The target is a MafI family immunity protein, or possibly one domain of it. The site is a largely helical surface, bordered by loops, where acidic side chains lie among tryptophans and leucines. The binder is a nanobody of 124 residues.

Target sequence: MTHDLNMLLEQYNLANYDCDGDFEDYYWSVAEWIGQTVFSHGTIRKHDILELLCDLLEISEDQINVDDVDDFLTEVYEVIE

Starting nanobody: QVQLQESGGGLEQAGDSLRLSCAASGLTSSRGVMGWFRQAPGKEREFVAYIFLSGGLTYYTNSVKGRFTISRDNAKNTVYLQMNSLKPEDTAVYYCARRRRGGISPVDPDSYYWGQGTQVTVSS

Folding the sequences together gives this model.
């Protein structure tokens, strides 16, 4: 699950990380905490994604592709059944 | 550089309440993750609660859900653990933790700065 969630984060690149396709571990903590949030709360919302990105990557919301988050979440729900 | 100072520990009776505080100093921000862990004698340090500082998203271990509440006051760089309906099995040293910049894993101790700990003892 964490690996699949990390791949989705890299595909969407919601935080606009400038890495020329080499993300290394940039999104891995976000992927782990998405999993933890689903496990603990049974679901994850758009606001939770934004907060995870801001707090784990230490960025402001204006650096995030907020308009893409709904599509991203749709695919997250397909991963986490 | 980040320093964490816990306070509020003590001796309580089962069924009582206690509030722990953790003041963060050094290079801190309104973004990040803080939490509480605890360690009973002869046991491994275990996760109790996390809080995400920008919006207040929280997570609790199952044994404290409904009894403990984590909260934050970003203006004071302080996190609180309100502990209600205390049980003897809550007896432990409680440690405040703050996620290191670049810390990856929620469960890896090396991902956190740690406080010195405060003792909570609950008698039956």
């Amino acid at each position: 699950m964490t690996h699949d969630l990390n791949m989705l984060l890299e595909q969407y690149n919601l935080a606009n990380y400038d890495c020329d396709g080499d993300f290394e571990d940039y999104y891995w903590s976000v992927a782990e905490w998405i999993g933890q949030t689903v496990f603990s709360h049974g679901t994850i919302r758009k606001h939770d994604i934004l907060e995870l990105l801001c707090d784990l990557l230490e960025i402001s919301e204006d650096q995030i592709n907020v308009d893409d988050v709904d599509d991203f979440l749709t695919e997250v729900y397909e991963v986490i059944e | 550089q980040v320093q964490l100072q816990e306070s509020g520990g003590g001796l309580e009776q089962a069924g009582d309440s206690l509030r722990l505080s953790c003041a963060a100093s050094g290079l801190t921000s309104s973004r990040g993750v803080m939490g509480w862990f605890r360690q009973a004698p002869g046991k491994e340090r275990e996760f109790v609660a996390y809080i995400f500082l920008s919006g207040g998203l929280t997570y609790y271990t199952n044994s404290v859900k409904g009894r403990f509440t984590i909260s934050r006051d970003n203006a004071k760089n302080t996190v609180y653990l309100q502990m209600n309906s205390l049980k003897p099995e809550d007896t432990a040293v409680y440690y405040c933790a703050r996620r290191r910049r670049g810390g990856i894993s929620p469960v890896d101790p090396d991902s956190y700065y740690w406080g010195q700990g405060t003792q909570v003892t609950v008698s039956s």

Residues are numbered sequentially along each chain, not by an antibody scheme. All structures and effects on binding are computed, so they are plausible estimates and not measurements.

In the starting design, CDR2 places Phe52 against target Trp33, Leu52 and Leu56, while its backbone hydrogen-bonds to target Glu51 and Asp55. CDR1 meets the target loop from Glu58 to Ser60, and CDR3 spans the surface from target Trp28 to Glu58. Each mutant is made from the best design so far and compared with it.

## Isoleucine at position 52

Phe52Ile is predicted to bind far worse. The original ring rests against target Trp33, Glu51, Leu52, Asp55 and Leu56, and with isoleucine the model finds no reliable placement for the nanobody. A smaller, branched side chain probably cannot cover this broad patch.

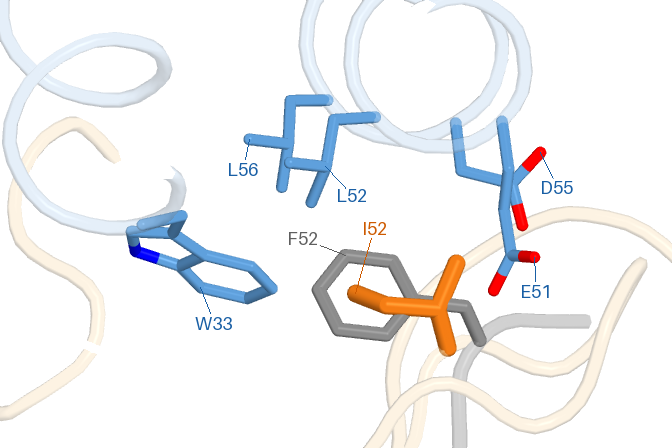
Phe52Ile, with the old side chain in gray, the new one in orange, and target Trp33, Glu51, Leu52, Asp55 and Leu56 in blue. Throughout, dashed lines are the polar contacts of just the one model drawn; the text counts only contacts that most of the models share.

## Positions 31, 54 and 101

Predicted affinity falls steeply with Arg31Met/Ser54Leu/Arg101Lys. Beforehand, Arg31 lies along target Glu58 to Ser60, Ser54 hydrogen-bonds to target Asp55, and Arg101 forms a salt bridge with target Glu58. The mutant yields no dependable complex, and the loss cannot be assigned to any one substitution.

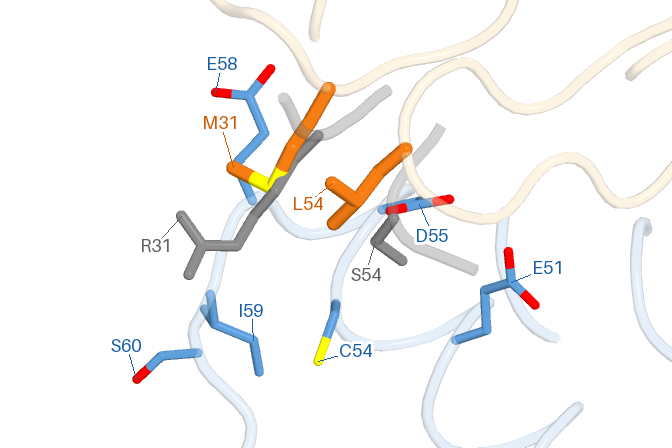
Arg31Met and Ser54Leu beside target Asp55, Glu58, Ile59 and Ser60.

## Histidine at position 54

Ser54His is much less likely to bind, by the model. Serine engages target Asp55 through both its backbone and its hydroxyl. An imidazole may be too bulky to sit so close to the carboxylate, although the mutant's placement is too uncertain to show this.

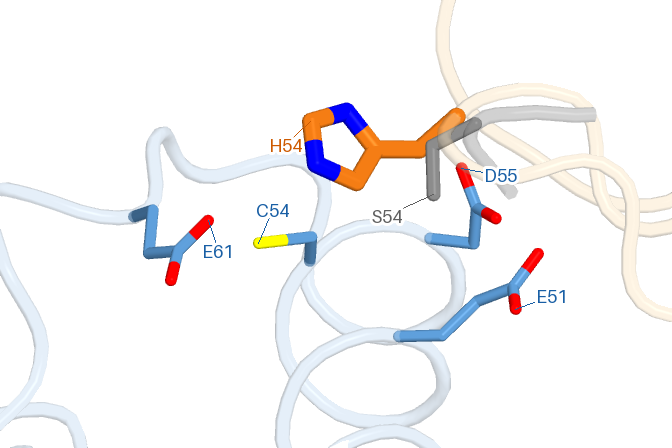
Ser54His near target Glu51, Cys54, Asp55 and Glu61.

## Positions 53, 56 and 105

Leu53Met/Gly56Tyr/Ser105Asn is predicted to be strongly deleterious. The backbones of Leu53 and Gly56 originally bond to target Asp55 and Glu51 respectively, while Ser105 has no consistent partner. No credible complex emerges for the mutant. Tyrosine could disturb the glycine-rich CDR2 turn, but its effect is not isolated.

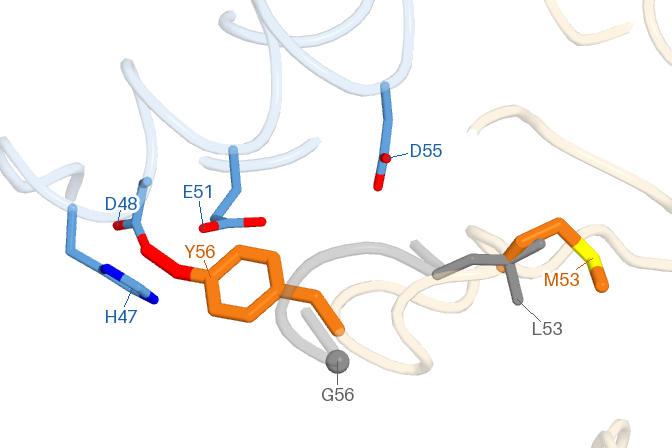
Gly56Tyr and Leu53Met with target His47, Asp48, Glu51 and Asp55.

## Lysine at position 104

With Ile104Lys, predicted affinity rises. Isoleucine at this CDR3 position leans on target Trp28 and Ser29. Lysine keeps the tryptophan contact and adds a salt bridge to target Asp25, suggesting that a long aliphatic stem with a charged tip suits an aromatic surface beside an acidic loop. Lys104 is carried forward.

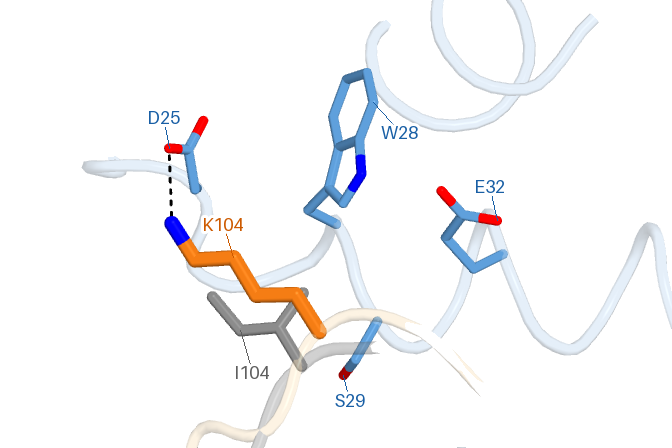
Ile104Lys among target Asp25, Trp28, Ser29 and Glu32.

## Leucine at position 52

Phe52Leu sharply lowers predicted affinity. Leucine still meets target Glu51, Leu52 and Asp55 but no longer reaches Trp33 or Leu56. Other binder residues adjust: Tyr59 leaves target Trp33 and Thr37 for Gln36, which Tyr50 also meets, and Arg99 settles against target Trp33. Hydrophobicity alone apparently cannot replace the ring's breadth.

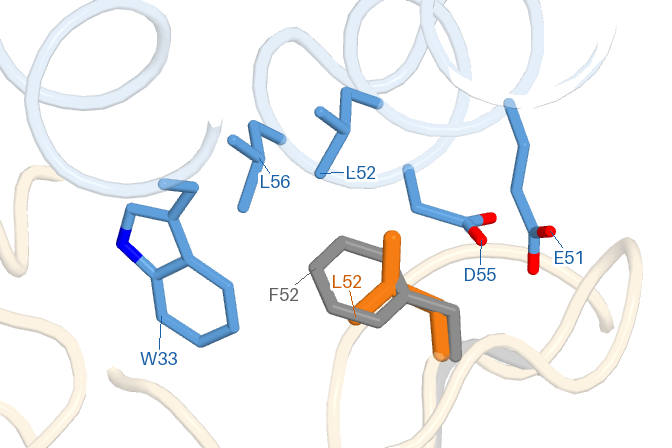
Phe52Leu with target Trp33, Glu51, Leu52, Asp55 and Leu56.

## Alanine at position 54

The Ser54Ala mutant is predicted to bind worse. Its backbone bond to target Asp55 survives, but the side-chain bond disappears. Since alanine adds no bulk, the result points to a contribution from the hydroxyl itself.

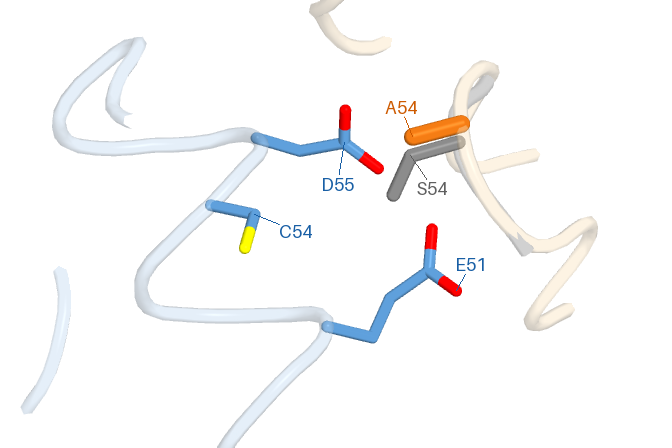
Ser54Ala beside target Glu51, Cys54 and Asp55.

## Valine at position 104

By the model, Lys104Val is less likely to bind. Valine maintains contact with target Trp28 but forfeits the salt bridge to Asp25. A short, nonpolar side chain seems to serve the aromatic part of this site while leaving the acidic loop unengaged.

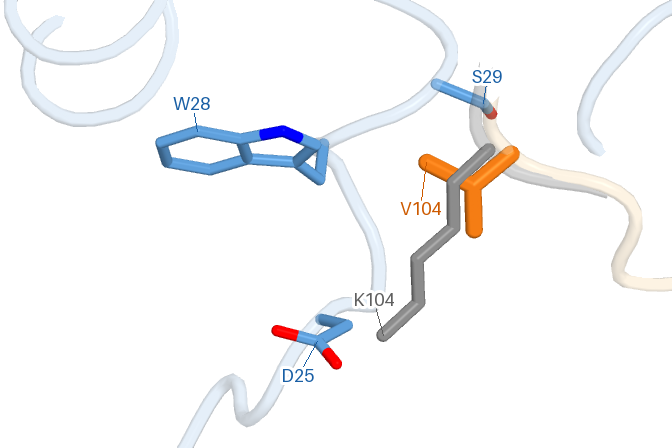
Lys104Val near target Asp25, Trp28 and Ser29.

## Arginine at position 52

Phe52Arg is predicted to be highly deleterious, and the nanobody has no well-defined position on the target. Although target Glu51 and Asp55 offer negative charge nearby, phenylalanine also covers Trp33, Leu52 and Leu56. Burying a charged group against these nonpolar target residues is probably costly.

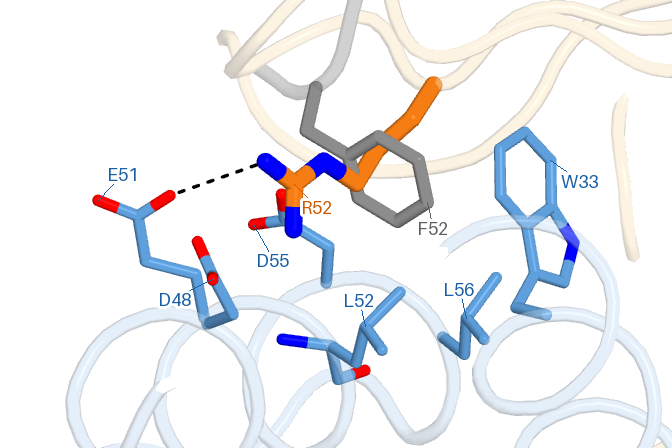
Phe52Arg amid target Trp33, Asp48, Glu51, Leu52, Asp55 and Leu56.

## Glycine at position 53

Leu53Gly brings a large fall in predicted affinity. The backbone bond to target Asp55 persists, and binder Leu57 gains contact with target Leu52, but binder Arg31 loses its packing along target Glu58 to Ser60. Leu53 may therefore support the neighbouring CDR1, or keep CDR2 less flexible than glycine does.

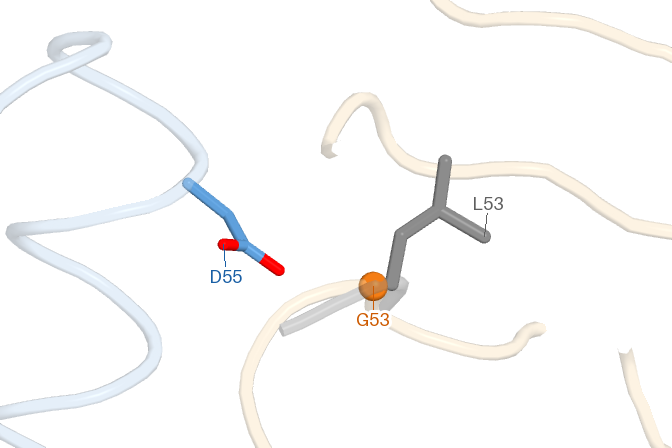
Leu53Gly next to target Asp55.

## Phenylalanine at position 101

Arg101Phe is predicted to bind better. Arginine pairs with target Glu58, whereas phenylalanine gives up that salt bridge and lies against target Phe23, Leu57 and Glu58. Binder Lys104 also exchanges its salt bridge for hydrogen bonds to the backbone of target Glu24 and Asp25. Covering nonpolar surface plausibly outweighs the lost ion pairs, and Phe101 joins Lys104 in the best design so far.

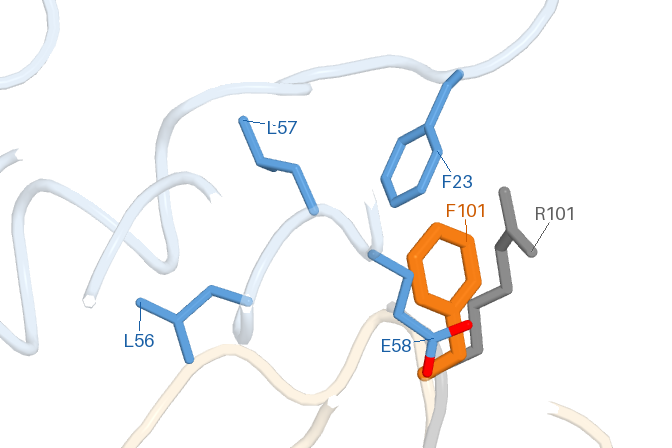
Arg101Phe with target Phe23, Leu56, Leu57 and Glu58.

## Positions 31, 103 and 107

Arg31Lys/Gly103Ala/Val107Thr is predicted to be beneficial. Lys31 retains packing against target Glu58 and Ile59, but loses arginine's contacts with Asp55 and Ser60 and its bond to the Ile59 backbone. Ala103, like glycine, only grazes target Ser29, and Thr107 just reaches target Gln36. These contacts do not explain the gain, and all three substitutions are carried forward without individual credit.

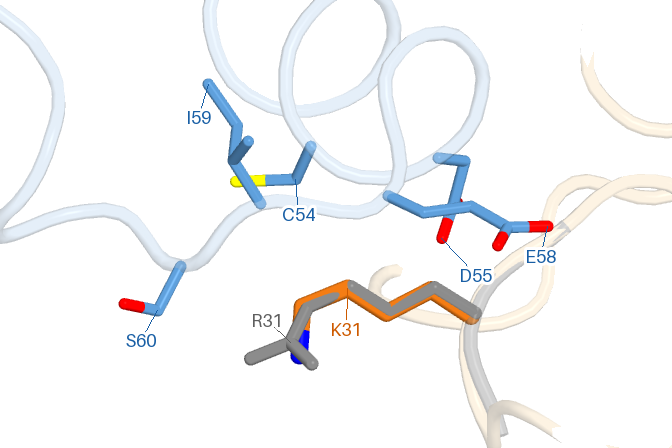
Arg31Lys beside target Asp55, Glu58, Ile59 and Ser60.

## Positions 33, 59 and 99

The model makes Val33Lys/Tyr59Trp/Arg99Val far less likely to bind. In the best design so far, Val33 brushes target Leu56, Tyr59 lies against target Trp33, Gln36, Thr37 and His41, and Arg99 hydrogen-bonds to target Ser29 and the Leu56 backbone. The mutant cannot be placed reliably, and its changes in charge and size cannot be disentangled.

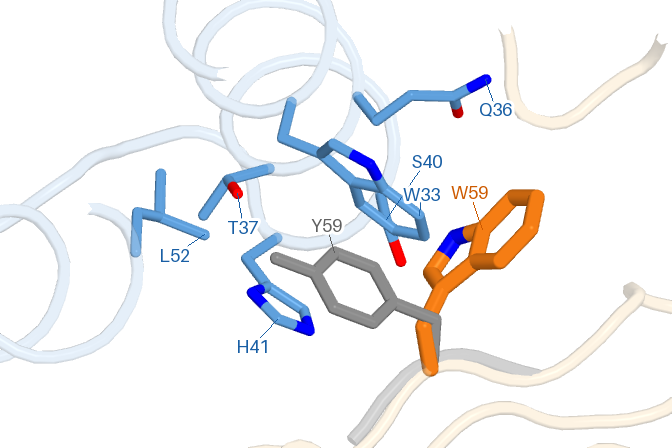
Tyr59Trp, with the mutant laid onto the earlier design's pose, near target Trp33, Gln36, Thr37 and His41.

## Phenylalanine at position 102

Predicted affinity falls with Gly102Phe. Glycine only skims target Phe23, while the new ring packs against both Phe23 and Tyr26. However, binder Phe101 loses target Phe23 and Leu57, and Lys104 trades its bond to the target Glu24 backbone for the Asp25 salt bridge. The adjacent binder rings appear to compete for one surface.

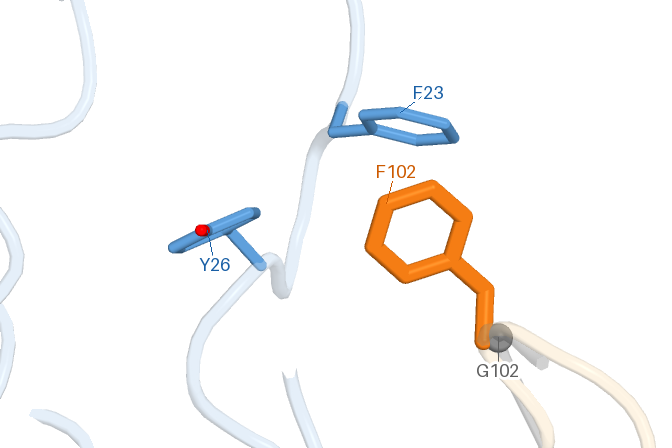
Gly102Phe with target Phe23 and Tyr26.

## Histidine at position 101

Phe101His is predicted to bind worse. Histidine touches and hydrogen-bonds to target Glu58 but abandons Phe23 and Leu57, and binder Lys104 reverts from backbone bonds to its salt bridge with target Asp25. As with arginine, polar pairing seems a poor exchange for nonpolar coverage.

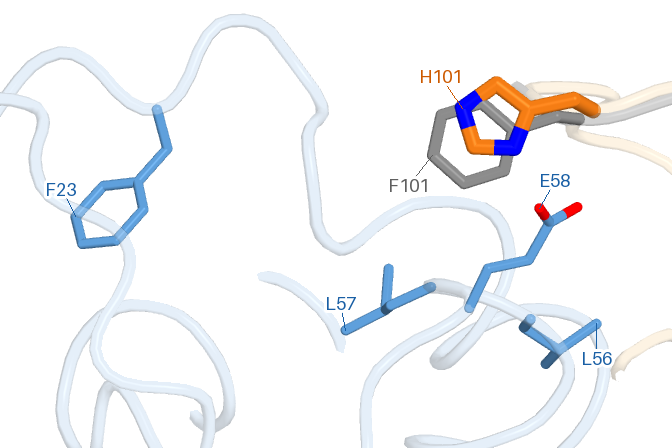
Phe101His near target Phe23, Leu56, Leu57 and Glu58.

## Alanine at position 59

Tyr59Ala is predicted to be severely deleterious. Tyrosine extends across target Trp33, Gln36, Thr37 and His41 and hydrogen-bonds to Thr37, whereas alanine scarcely reaches target Ser40 and His41. Binder Tyr50 picks up target Gln36, and Lys104 loses its bond to target Glu24. Uncovering this helical face is the likeliest cause.

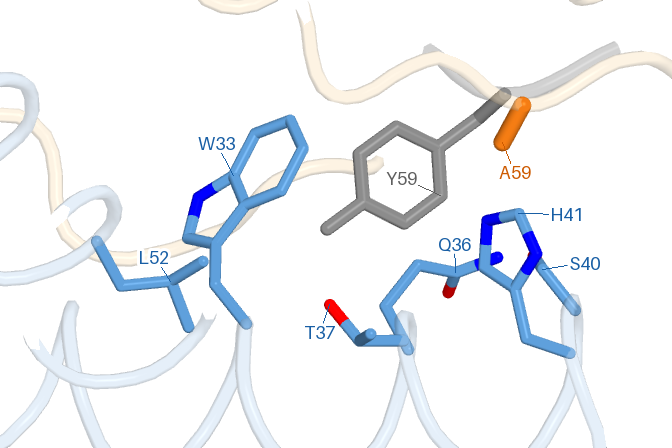
Tyr59Ala facing target Trp33, Gln36, Thr37, Ser40 and His41.

## Aspartate at position 55

With Gly55Asp, the nanobody is predicted to bind much worse. Its backbone bond to target Glu51 remains, and the new side chain packs against and hydrogen-bonds to target His47. It also brings negative charge close to target Glu51. Repulsion, perhaps with strain from replacing a turn glycine, probably overrides the added contact.

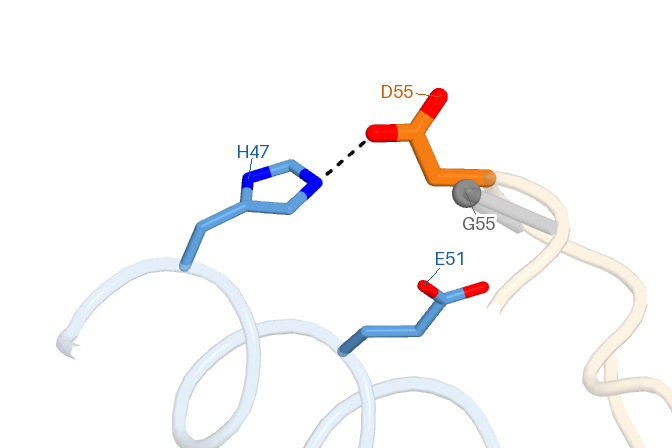
Gly55Asp beside target His47 and Glu51.

## Serine at position 104

Lys104Ser causes a steep drop in predicted affinity. Lysine lies against target Trp28 and bonds to the backbone of Glu24 and Asp25, but serine makes only glancing contact with target Ser29 and Glu32. Losing both roles may explain why the drop is larger than for valine, although valine was tested in an earlier design.

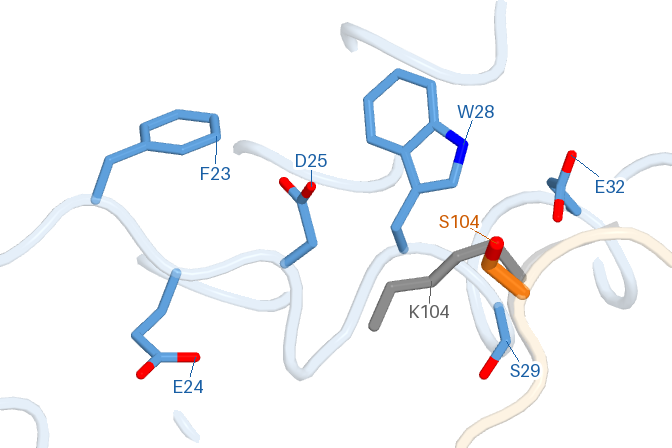
Lys104Ser with target Glu24, Asp25, Trp28, Ser29 and Glu32.

## Methionine at position 101

Phe101Met is less likely to bind, by the model. Methionine preserves contact with target Leu57 and Glu58 but misses Phe23. Binder Lys104 again swaps its backbone bonds for the salt bridge to target Asp25, and Pro106 loses target Gln36. A flexible hydrophobic chain seems less able than a phenyl ring to span this patch.

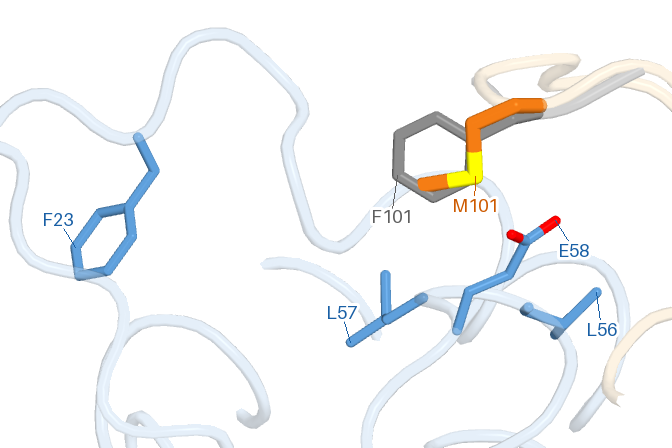
Phe101Met among target Phe23, Leu56, Leu57 and Glu58.

## The resulting interface

The best design overall carries Arg31Lys/Arg101Phe/Gly103Ala/Ile104Lys/Val107Thr and is predicted to bind far better than the starting nanobody, with a confidently modelled interface.

Final sequence: QVQLQESGGGLEQAGDSLRLSCAASGLTSSKGVMGWFRQAPGKEREFVAYIFLSGGLTYYTNSVKGRFTISRDNAKNTVYLQMNSLKPEDTAVYYCARRRFGAKSPTDPDSYYWGQGTQVTVSS

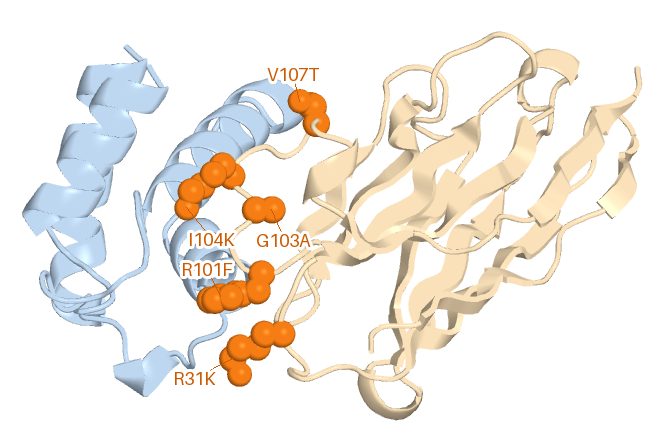
The whole final complex, with the target in pale blue, the binder in pale orange, and side chains that differ from the start as orange spheres.

The predictions favor keeping CDR2 intact as the core of the interface. Position 52 calls for phenylalanine over target Trp33, Leu52 and Leu56, and position 59 for tyrosine along target Trp33 to His41. A small hydroxyl at position 54 suits target Asp55, leucine at 53 appears to give indirect support, and the glycine-rich turn presents its backbone to target Glu51.

In CDR3, the predictions favor a nonpolar aromatic ring at position 101 that reaches both target Phe23 and Leu57, with glycine beside it at 102. Position 104 does best with lysine, which is long enough to lie against target Trp28 and bond to the loop at Glu24 and Asp25. Binder Lys31, Ala103 and Thr107 are supported only as a group.

The changes to avoid, on these predictions, are smaller side chains at binder positions 52, 53, 59 and 104, bulk at 54 or 102, and negative charge near target Glu51. Despite the target's acidity, positive charge is not favored everywhere: lysine suits the edge of the acidic loop, but phenylalanine is preferred to arginine on both hydrophobic patches.